Changes to a nanobody against a planthopper MD-2-related protein

The target was the MD-2-related lipid-recognition domain-containing protein from Delphacidae.

Target sequence: MNVLQLDSIFKVPVATLFLAALLQLHVTYVNGITNVKSCPKEKTVAEGSVNVSTCEKLPCKLKHGTEVTIEMRFTPEENVTSVSNNIFAYVASIPLPWIGQDGLRVCDKIYNEDGATLANCPLTAGKEYLYKNSFDILRIYPTIPVKVHWALLDQKRKALTCFEMDARITA

Starting nanobody, numbered sequentially rather than by an antibody scheme: DVQLQESGGGLVQAGGSLRLSCAASGSILSFWTIGWWRQAPGKEREFVARILGGSDIKLADSVKGRFTISIDSAENTLALQMNRLKPEDTAVYYCFAYFGDSYWGQGTQVTVSS

Computed backbone of the complex, before any changes:
Amino acid sequence: MNVLQLDSIFKVPVATLFLAALLQLHVTYVNGITNVKSCPKEKTVAEGSVNVSTCEKLPCKLKHGTEVTIEMRFTPEENVTSVSNNIFAYVASIPLPWIGQDGLRVCDKIYNEDGATLANCPLTAGKEYLYKNSFDILRIYPTIPVKVHWALLDQKRKALTCFEMDARITA
Amino acid sequence: DVQLQESGGGLVQAGGSLRLSCAASGSILSFWTIGWWRQAPGKEREFVARILGGSDIKLADSVKGRFTISIDSAENTLALQMNRLKPEDTAVYYCFAYFGDSYWGQGTQVTVSS
């Protein structure tokens, strides 16, 4: 008689295990994914293609005196001969270029799919690449909320990828 | 340290199927990119398939419609289902993971006889 009641008790632990498994599924990919938005009028950001260090949740905290790394996977639609970055911080809707980063040629920051071997330019249409860069959060930056705009532009200044994310510069 | 171990390689006749598995020493879901590459004799290593951010799948054109990549989160493994195999699929298949650094398995031989 009690053996059948043990089967009922056993089912309760199984239901608990399913709930725990569902919670694990809802927390998948917290590491290595920054939930950014595509730039307005640009439809180039694939889901899960952007990783900004320390930015698992938005708004992203950009702490003074730290180095932040950014990685983006992208696939050019056409052959690319050069790549430059286009980086702004919006403060109260006013675009401010990211000094020391905006407008740089970044071919030397582009890796093949393995993330280890330098691709450099030129890039082949249809092949996936990894952009890696880092930047310092200077202590002279004001401690304010910003919206970060980050694009990679080809030789024709067309976006290869472009994302926006909410951030806060902190002390 | 990250360790990746492939299994499931072997000899198969053309038109046959194989399923490769890759076990990781840590959680396979913690990698930003996980996938499969292959290297045929005398050729450079080439991309086969990957999962990005746990959900975005890309396959090489040469394997689209024949190969399927998936994660088994309960077993903590990455799988490659290879159907309708051709002699040109003969290669060493490597499990690959990326999160800050690149990690490679030792490889498993797949041989497709005509």

Every structure and outcome here was predicted by computer, and none was measured in an assay.

Mutant 1. We began with p.Leu29Tyr + p.Tyr98Ile. The nanobody's Leu29, in CDR1, only grazed target Thr28 and Tyr29. Its Tyr98, in CDR3, hydrogen-bonded to target Glu71 and Lys132 and lay against both, as well as Gly115 and Leu130. Predicted binding was much weaker than for the starting design, with no reliable placement on the target. Isoleucine has neither ring nor hydroxyl, so lost Tyr98 contacts were a plausible cause, although the changes were not tested separately.

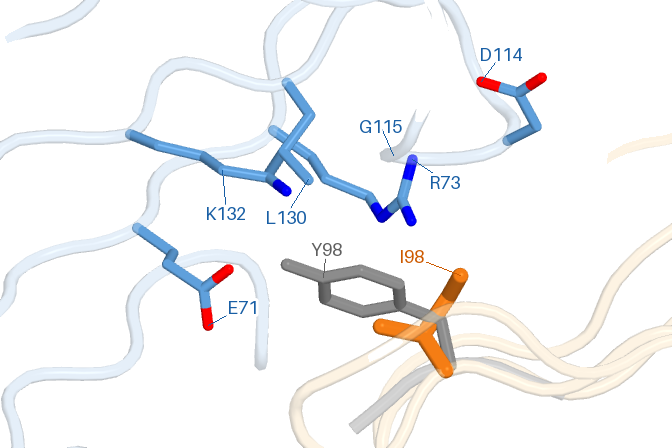
The change p.Tyr98Ile, overlaid on the earlier pose near target Glu71, Leu130 and Lys132, with the old side chain gray, the new one orange and target residues blue. These views use one predicted model apiece and draw its polar contacts as dashes; a bond that most other predictions lack is treated as absent in the text.

Mutant 2. Next came p.Phe99Met + p.Ser102Leu, both in CDR3. Phe99 rested on the target loop at Asn31 and Gly32, and Ser102 hydrogen-bonded to the backbone of target Asp114. The modelled interface deteriorated badly, leaving the nanobody's position uncertain. Leucine cannot make a side-chain hydrogen bond and methionine lacks a flat ring, and either loss could have mattered.

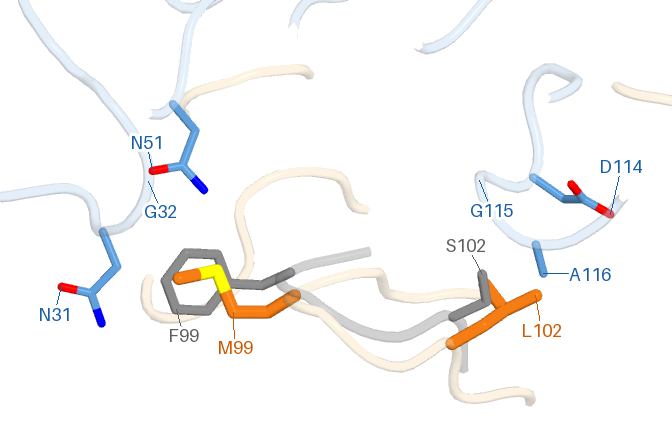
The changes p.Phe99Met + p.Ser102Leu, with target Asn31, Gly32 and Asp114.

Mutant 3. In CDR2, p.Gly54Met + p.Lys58Glu replaced a glycine with no lasting target contact and a lysine that hydrogen-bonded to the backbone of target Gly126. The pair was predicted to weaken binding greatly, and no convincing complex emerged. Glutamate could not donate that bond and would bring negative charge near target Glu128. Losing a flexible glycine might also have strained the loop.

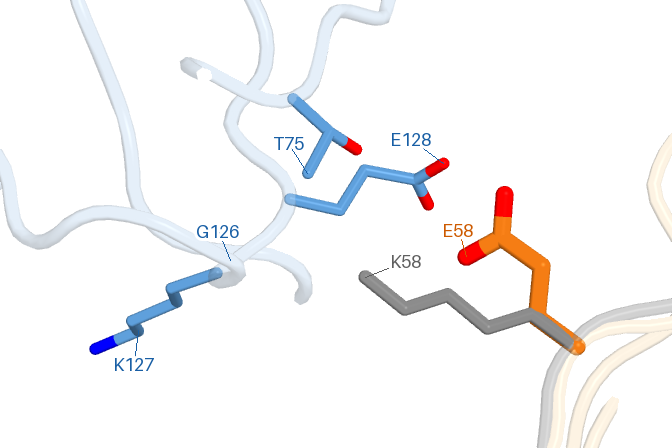
The change p.Lys58Glu, overlaid on the earlier pose near target Gly126, Lys127 and Glu128.

Mutant 4. With p.Phe96Tyr + p.Phe99Tyr, two CDR3 rings each gained a hydroxyl. Phe96 had leaned on target Asp114, and Phe99 on Asn31 and Gly32. The modelled interaction got weaker. Both tyrosines kept those contacts, and Tyr96 even added a hydrogen bond to the Asp114 backbone. The contacts therefore did not explain the result, and an extra hydrogen bond was evidently no guarantee of improvement.

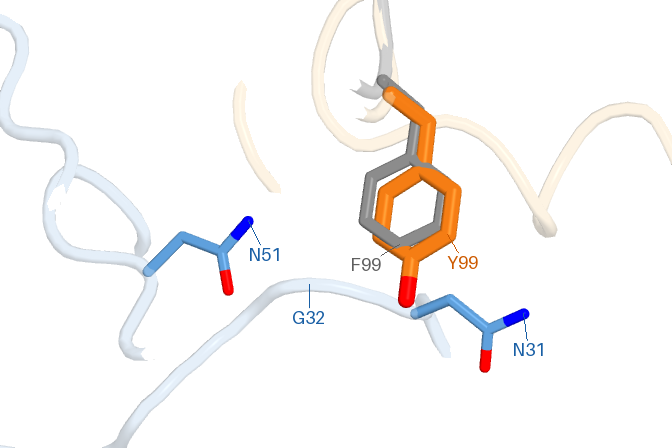
The change p.Phe99Tyr, with target Asn31, Gly32 and Asn51.

Mutant 5. This one carried p.Gly53Phe + p.Ser102Thr. Gly53, in CDR2, brushed target Tyr29, Ile33 and Gly48, while Ser102 bonded to the Asp114 backbone. Predicted binding fell far below that of the starting design, which remained the current lead. There was no dependable pose to inspect. Since threonine retains a hydroxyl, the likelier cause was the replacement of glycine, which can adopt backbone shapes that other residues resist.

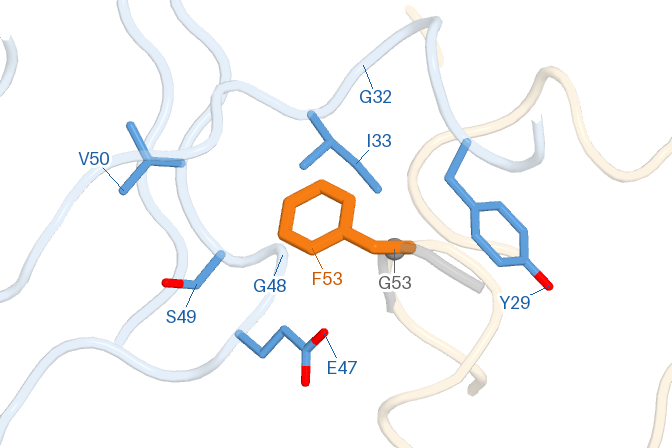
The change p.Gly53Phe, overlaid on the earlier pose near target Tyr29, Ile33 and Gly48.

Mutant 6. In p.Lys58Arg + p.Ser102Thr, both original side chains hydrogen-bonded to target backbone, Lys58 at Gly126 and Ser102 at Asp114. The modelled interface improved, and this mutant became the current lead. Both bonds survived, and Arg58 also formed a salt bridge with target Glu113 and lay against Glu128, although nanobody Tyr98 lost its bond to Lys132. Arginine's broad, charged tip probably suited these acidic loop residues, but threonine may have contributed. Its acceptance here also pointed to Phe53 as the trouble in mutant 5.

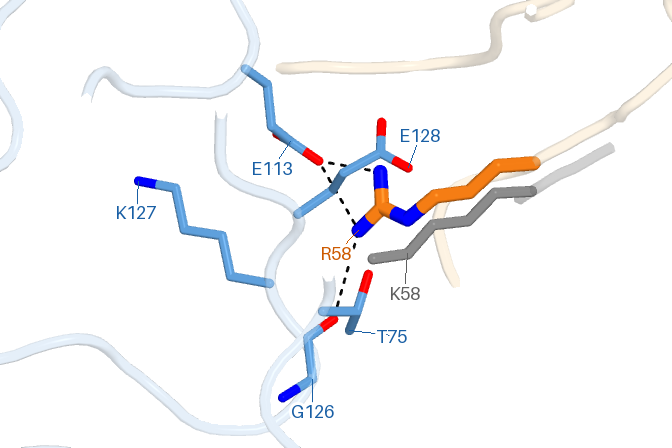
The change p.Lys58Arg, with target Glu113, Gly126 and Glu128.

Mutant 7. Building on that design, p.Trp32Phe + p.Tyr98Asn altered two aromatic residues. Trp32, in CDR1, hydrogen-bonded to the backbone of target Gly32 and Gly48, and nestled against Gly32, Ser49 and the strand residues Val50, Asn51, Glu71, Met72, Arg73 and Leu130. Tyr98 bonded to Glu71 and contacted Gly115, Leu130 and Lys132. The modelled interaction became much weaker, and the nanobody found no clear seat. Phenylalanine lacks tryptophan's breadth and ring NH, while asparagine is far shorter than tyrosine, so both sites probably suffered.

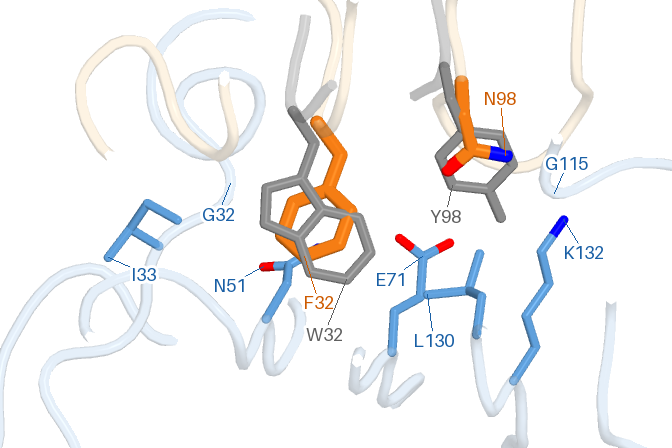
The changes p.Trp32Phe + p.Tyr98Asn, with target Gly32, Asn51, Glu71, Leu130 and Lys132.

Mutant 8. We then came to p.Ser30Ala + p.Arg50Asp. Ser30, in CDR1, scarcely reached target Asn31, whereas Arg50, in CDR2, formed a salt bridge with Glu128. Binding was predicted to be far weaker, with no trustworthy arrangement of the two proteins. The charge reversal was the natural suspect, because it would turn attraction to Glu128 into repulsion.

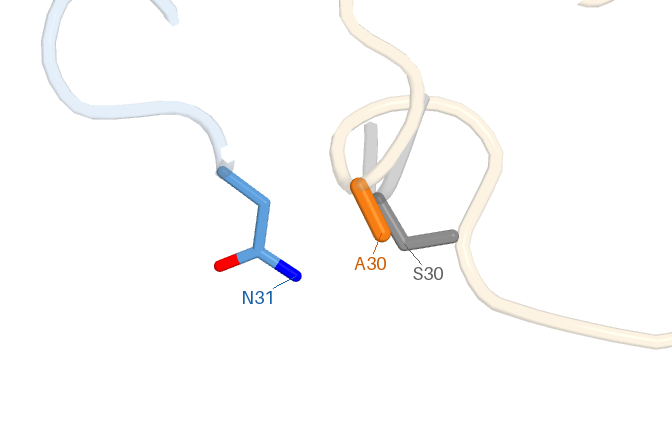
The change p.Ser30Ala, overlaid on the earlier pose beside target Asn31.

Mutant 9. The changes p.Leu52Asp + p.Arg58Tyr both fell in CDR2. Leu52 sat against target Gly48, Ser49 and Arg73, and Arg58 engaged Glu113, Gly126 and Glu128. The modelled interface deteriorated sharply and no longer had a well-defined geometry. Tyrosine could not preserve the Glu113 salt bridge, and aspartate would put a charge where a nonpolar side chain had fitted. Any attraction to Arg73 apparently failed to compensate.

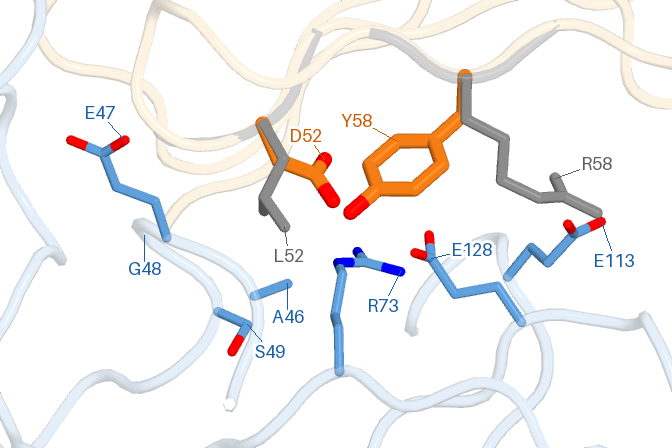
The changes p.Leu52Asp + p.Arg58Tyr, overlaid on the earlier pose near target Gly48, Ser49, Arg73, Glu113 and Glu128.

Mutant 10. Here the pair was p.Gly53Ile + p.Phe99Asn. In the current lead, Gly53 skimmed target Val30 and Ile33, and Phe99 covered Asn31 and Gly32. Predicted binding weakened severely, and the pose was unresolved. Branched isoleucine might have restricted CDR2, or small, polar asparagine might have left the target loop uncovered.

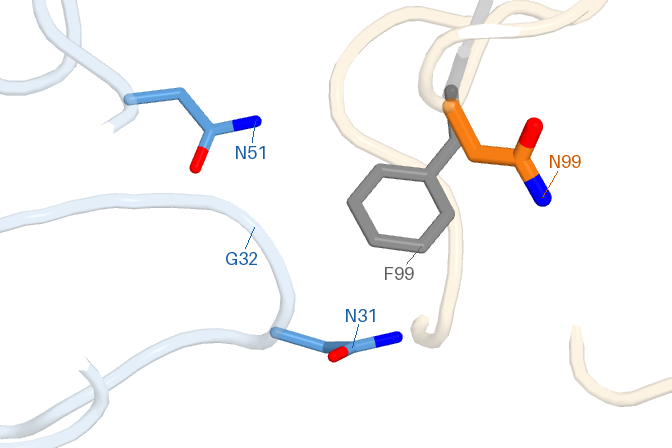
The change p.Phe99Asn, with target Asn31, Gly32 and Asn51.

Mutant 11. With p.Gly53Arg + p.Tyr98Gln, the same lightly touching glycine changed alongside the tyrosine that spanned target Glu71, Gly115, Leu130 and Lys132. The modelled interaction was much weaker, and no credible pose appeared. Glutamine can hydrogen-bond but offers no aromatic face, which may have mattered, though the arginine could equally have been responsible.

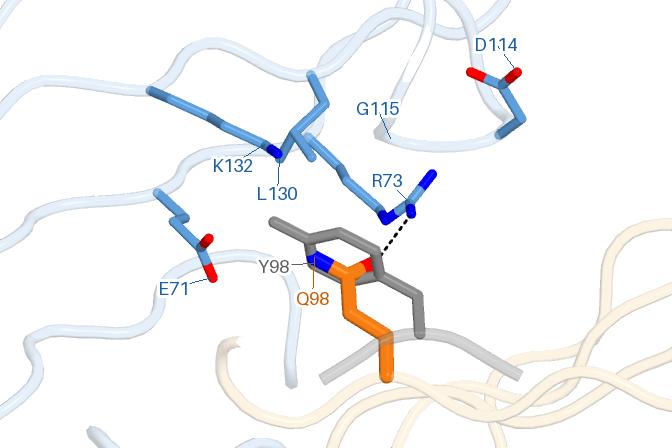
The change p.Tyr98Gln, with target Glu71, Gly115, Leu130 and Lys132.

Mutant 12. Next, p.Gly54Ser + p.Tyr98Ala combined a position without a consistent target partner with that same tyrosine and its bond to Glu71. This was predicted to weaken binding substantially, and the complex could not be placed with confidence. Alanine removed nearly the whole side chain. Isoleucine, asparagine, glutamine and alanine at position 98 had now all accompanied large losses, suggesting a need for tyrosine, although each came with a second change.

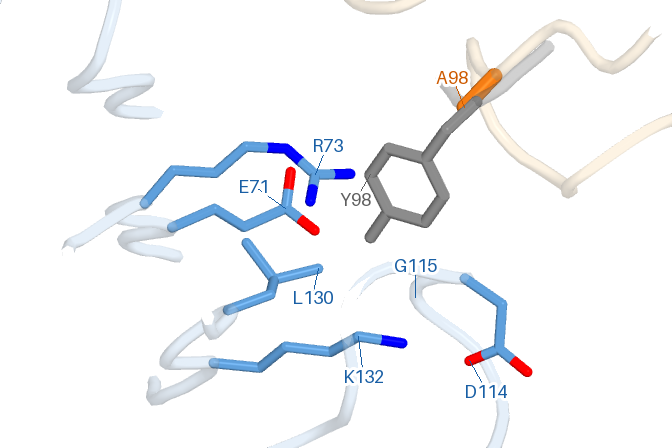
The change p.Tyr98Ala, overlaid on the earlier pose near target Glu71, Gly115, Leu130 and Lys132.

Mutant 13. The pair p.Leu29Thr + p.Asp56Gly lay at the margins of the interface. Leu29 now rested on target Val30, and Asp56, in CDR2, just reached Glu47. Predicted binding was stronger, so both changes joined the current lead. Thr29 only brushed Val30 and Asn31, Gly56 made no persistent contact, and Arg58 lost its bond to Gly126. These contacts did not account for the gain. One possibility was that removing Asp56 relieved repulsion from Glu47.

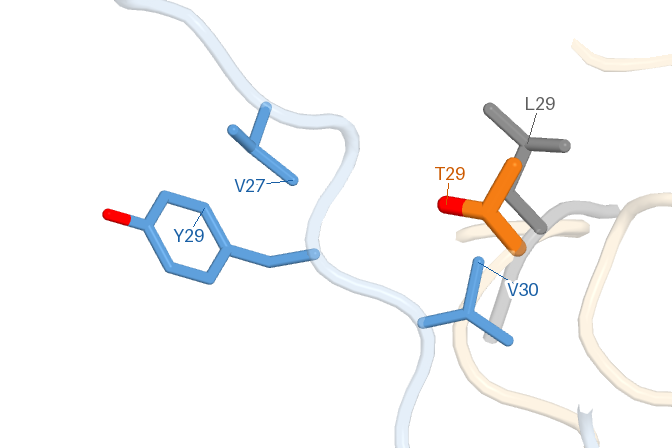
The change p.Leu29Thr, with target Val27, Tyr29 and Val30.

Mutant 14. On that background, p.Arg50Phe + p.Gly100Leu replaced the arginine paired with target Glu128 and a CDR3 glycine that grazed Glu71. The modelled interface deteriorated greatly, with no settled binding position. As in mutant 8, the Glu128 salt bridge was no longer possible. This time no negative charge was introduced, so losing the arginine may have been enough, although leucine's effect was unknown.

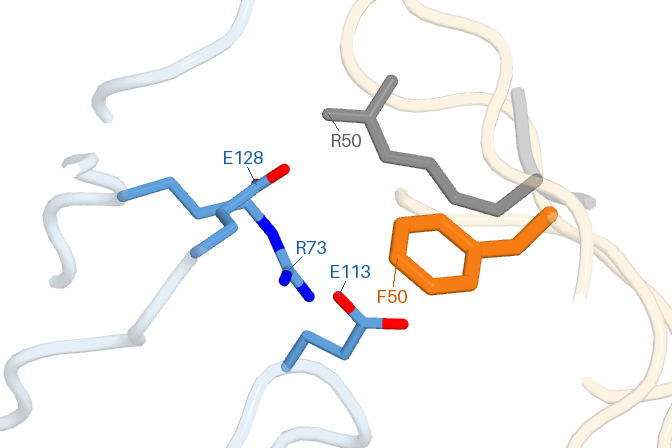
The change p.Arg50Phe, with target Arg73, Glu113 and Glu128.

Mutant 15. Then came p.Gly53Trp + p.Ser55Lys in CDR2. Gly53 lightly touched target Val30, Ile33 and Gly48, and Ser55 lightly touched Glu47. The modelled interaction got weaker. Trp53 lay against Asn31, Gly32 and Ile33, while Lys55 met Glu47 without forming a salt bridge. A large ring could thus be accommodated at position 53, but the added contact brought no net benefit, perhaps because the loop preferred glycine's flexibility.

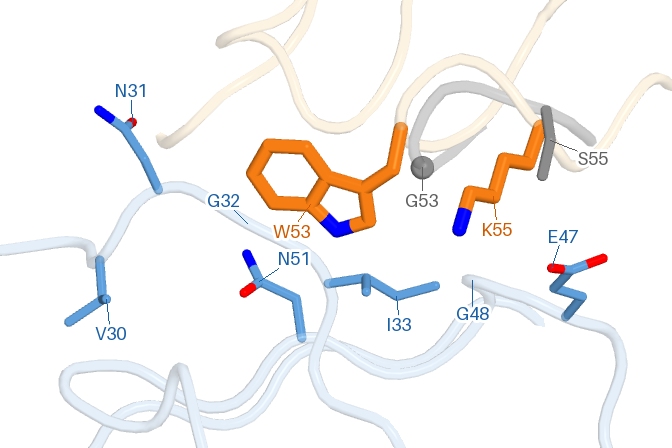
The changes p.Gly53Trp + p.Ser55Lys, with target Asn31, Gly32, Ile33 and Glu47.

Mutant 16. In p.Ser55Lys + p.Gly100Arg, both original residues made only glancing contact, Ser55 with target Glu47 and Gly100 with Glu71. The combination was predicted to strengthen binding, and it became the current lead. Lys55 now formed a salt bridge with Glu47, while Arg100 merely skimmed Glu71 and Lys132. The bridge was the most visible explanation, though arginine's share was not isolated. The contrast with mutant 15 suggested that Trp53 had been the liability there.

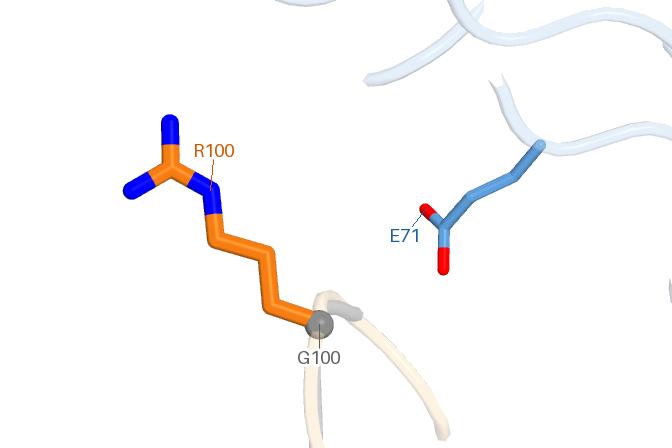
The change p.Gly100Arg, beside target Glu71.

Mutant 16 was the best design overall, carrying p.Leu29Thr + p.Ser55Lys + p.Asp56Gly + p.Lys58Arg + p.Gly100Arg + p.Ser102Thr. Its interface was modelled with confidence, and its predicted binding was far stronger than that of the starting nanobody.

Final sequence: DVQLQESGGGLVQAGGSLRLSCAASGSITSFWTIGWWRQAPGKEREFVARILGGKGIRLADSVKGRFTISIDSAENTLALQMNRLKPEDTAVYYCFAYFRDTYWGQGTQVTVSS

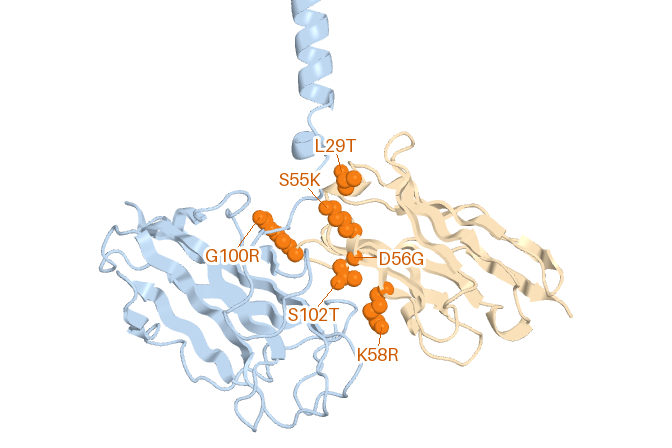
The whole final complex, with the target pale blue, the nanobody pale orange and side chains that differ from the start as orange spheres.

So what did this target want? The predictions favored an aromatic core, with nanobody Trp32 spread over the target's strands and bonded to the Gly48 backbone, Tyr98 bonded to Glu71, and phenylalanines at 96 and 99 against Asp114 and Asn31. Nonpolar Leu52 and hydrogen-bonding Thr33 met target Arg73, while framework Trp37 and Phe47 lay against Glu113. A small hydroxyl side chain at 102 held the Asp114 backbone, and Thr29 made a backbone hydrogen bond to Asn31 in the final model.

Around that core, the predictions favored positive charge in CDR2, with Arg50, Lys55 and Arg58 paired with target Glu128, Glu47 and Glu113, respectively. Bearing in mind that every change was tested in a pair, they argued against acidic or uncharged replacements at 50 and 58, charge at 52, shrinking the aromatics, adding hydroxyls at both 96 and 99, and replacing the glycines at 53 and 54.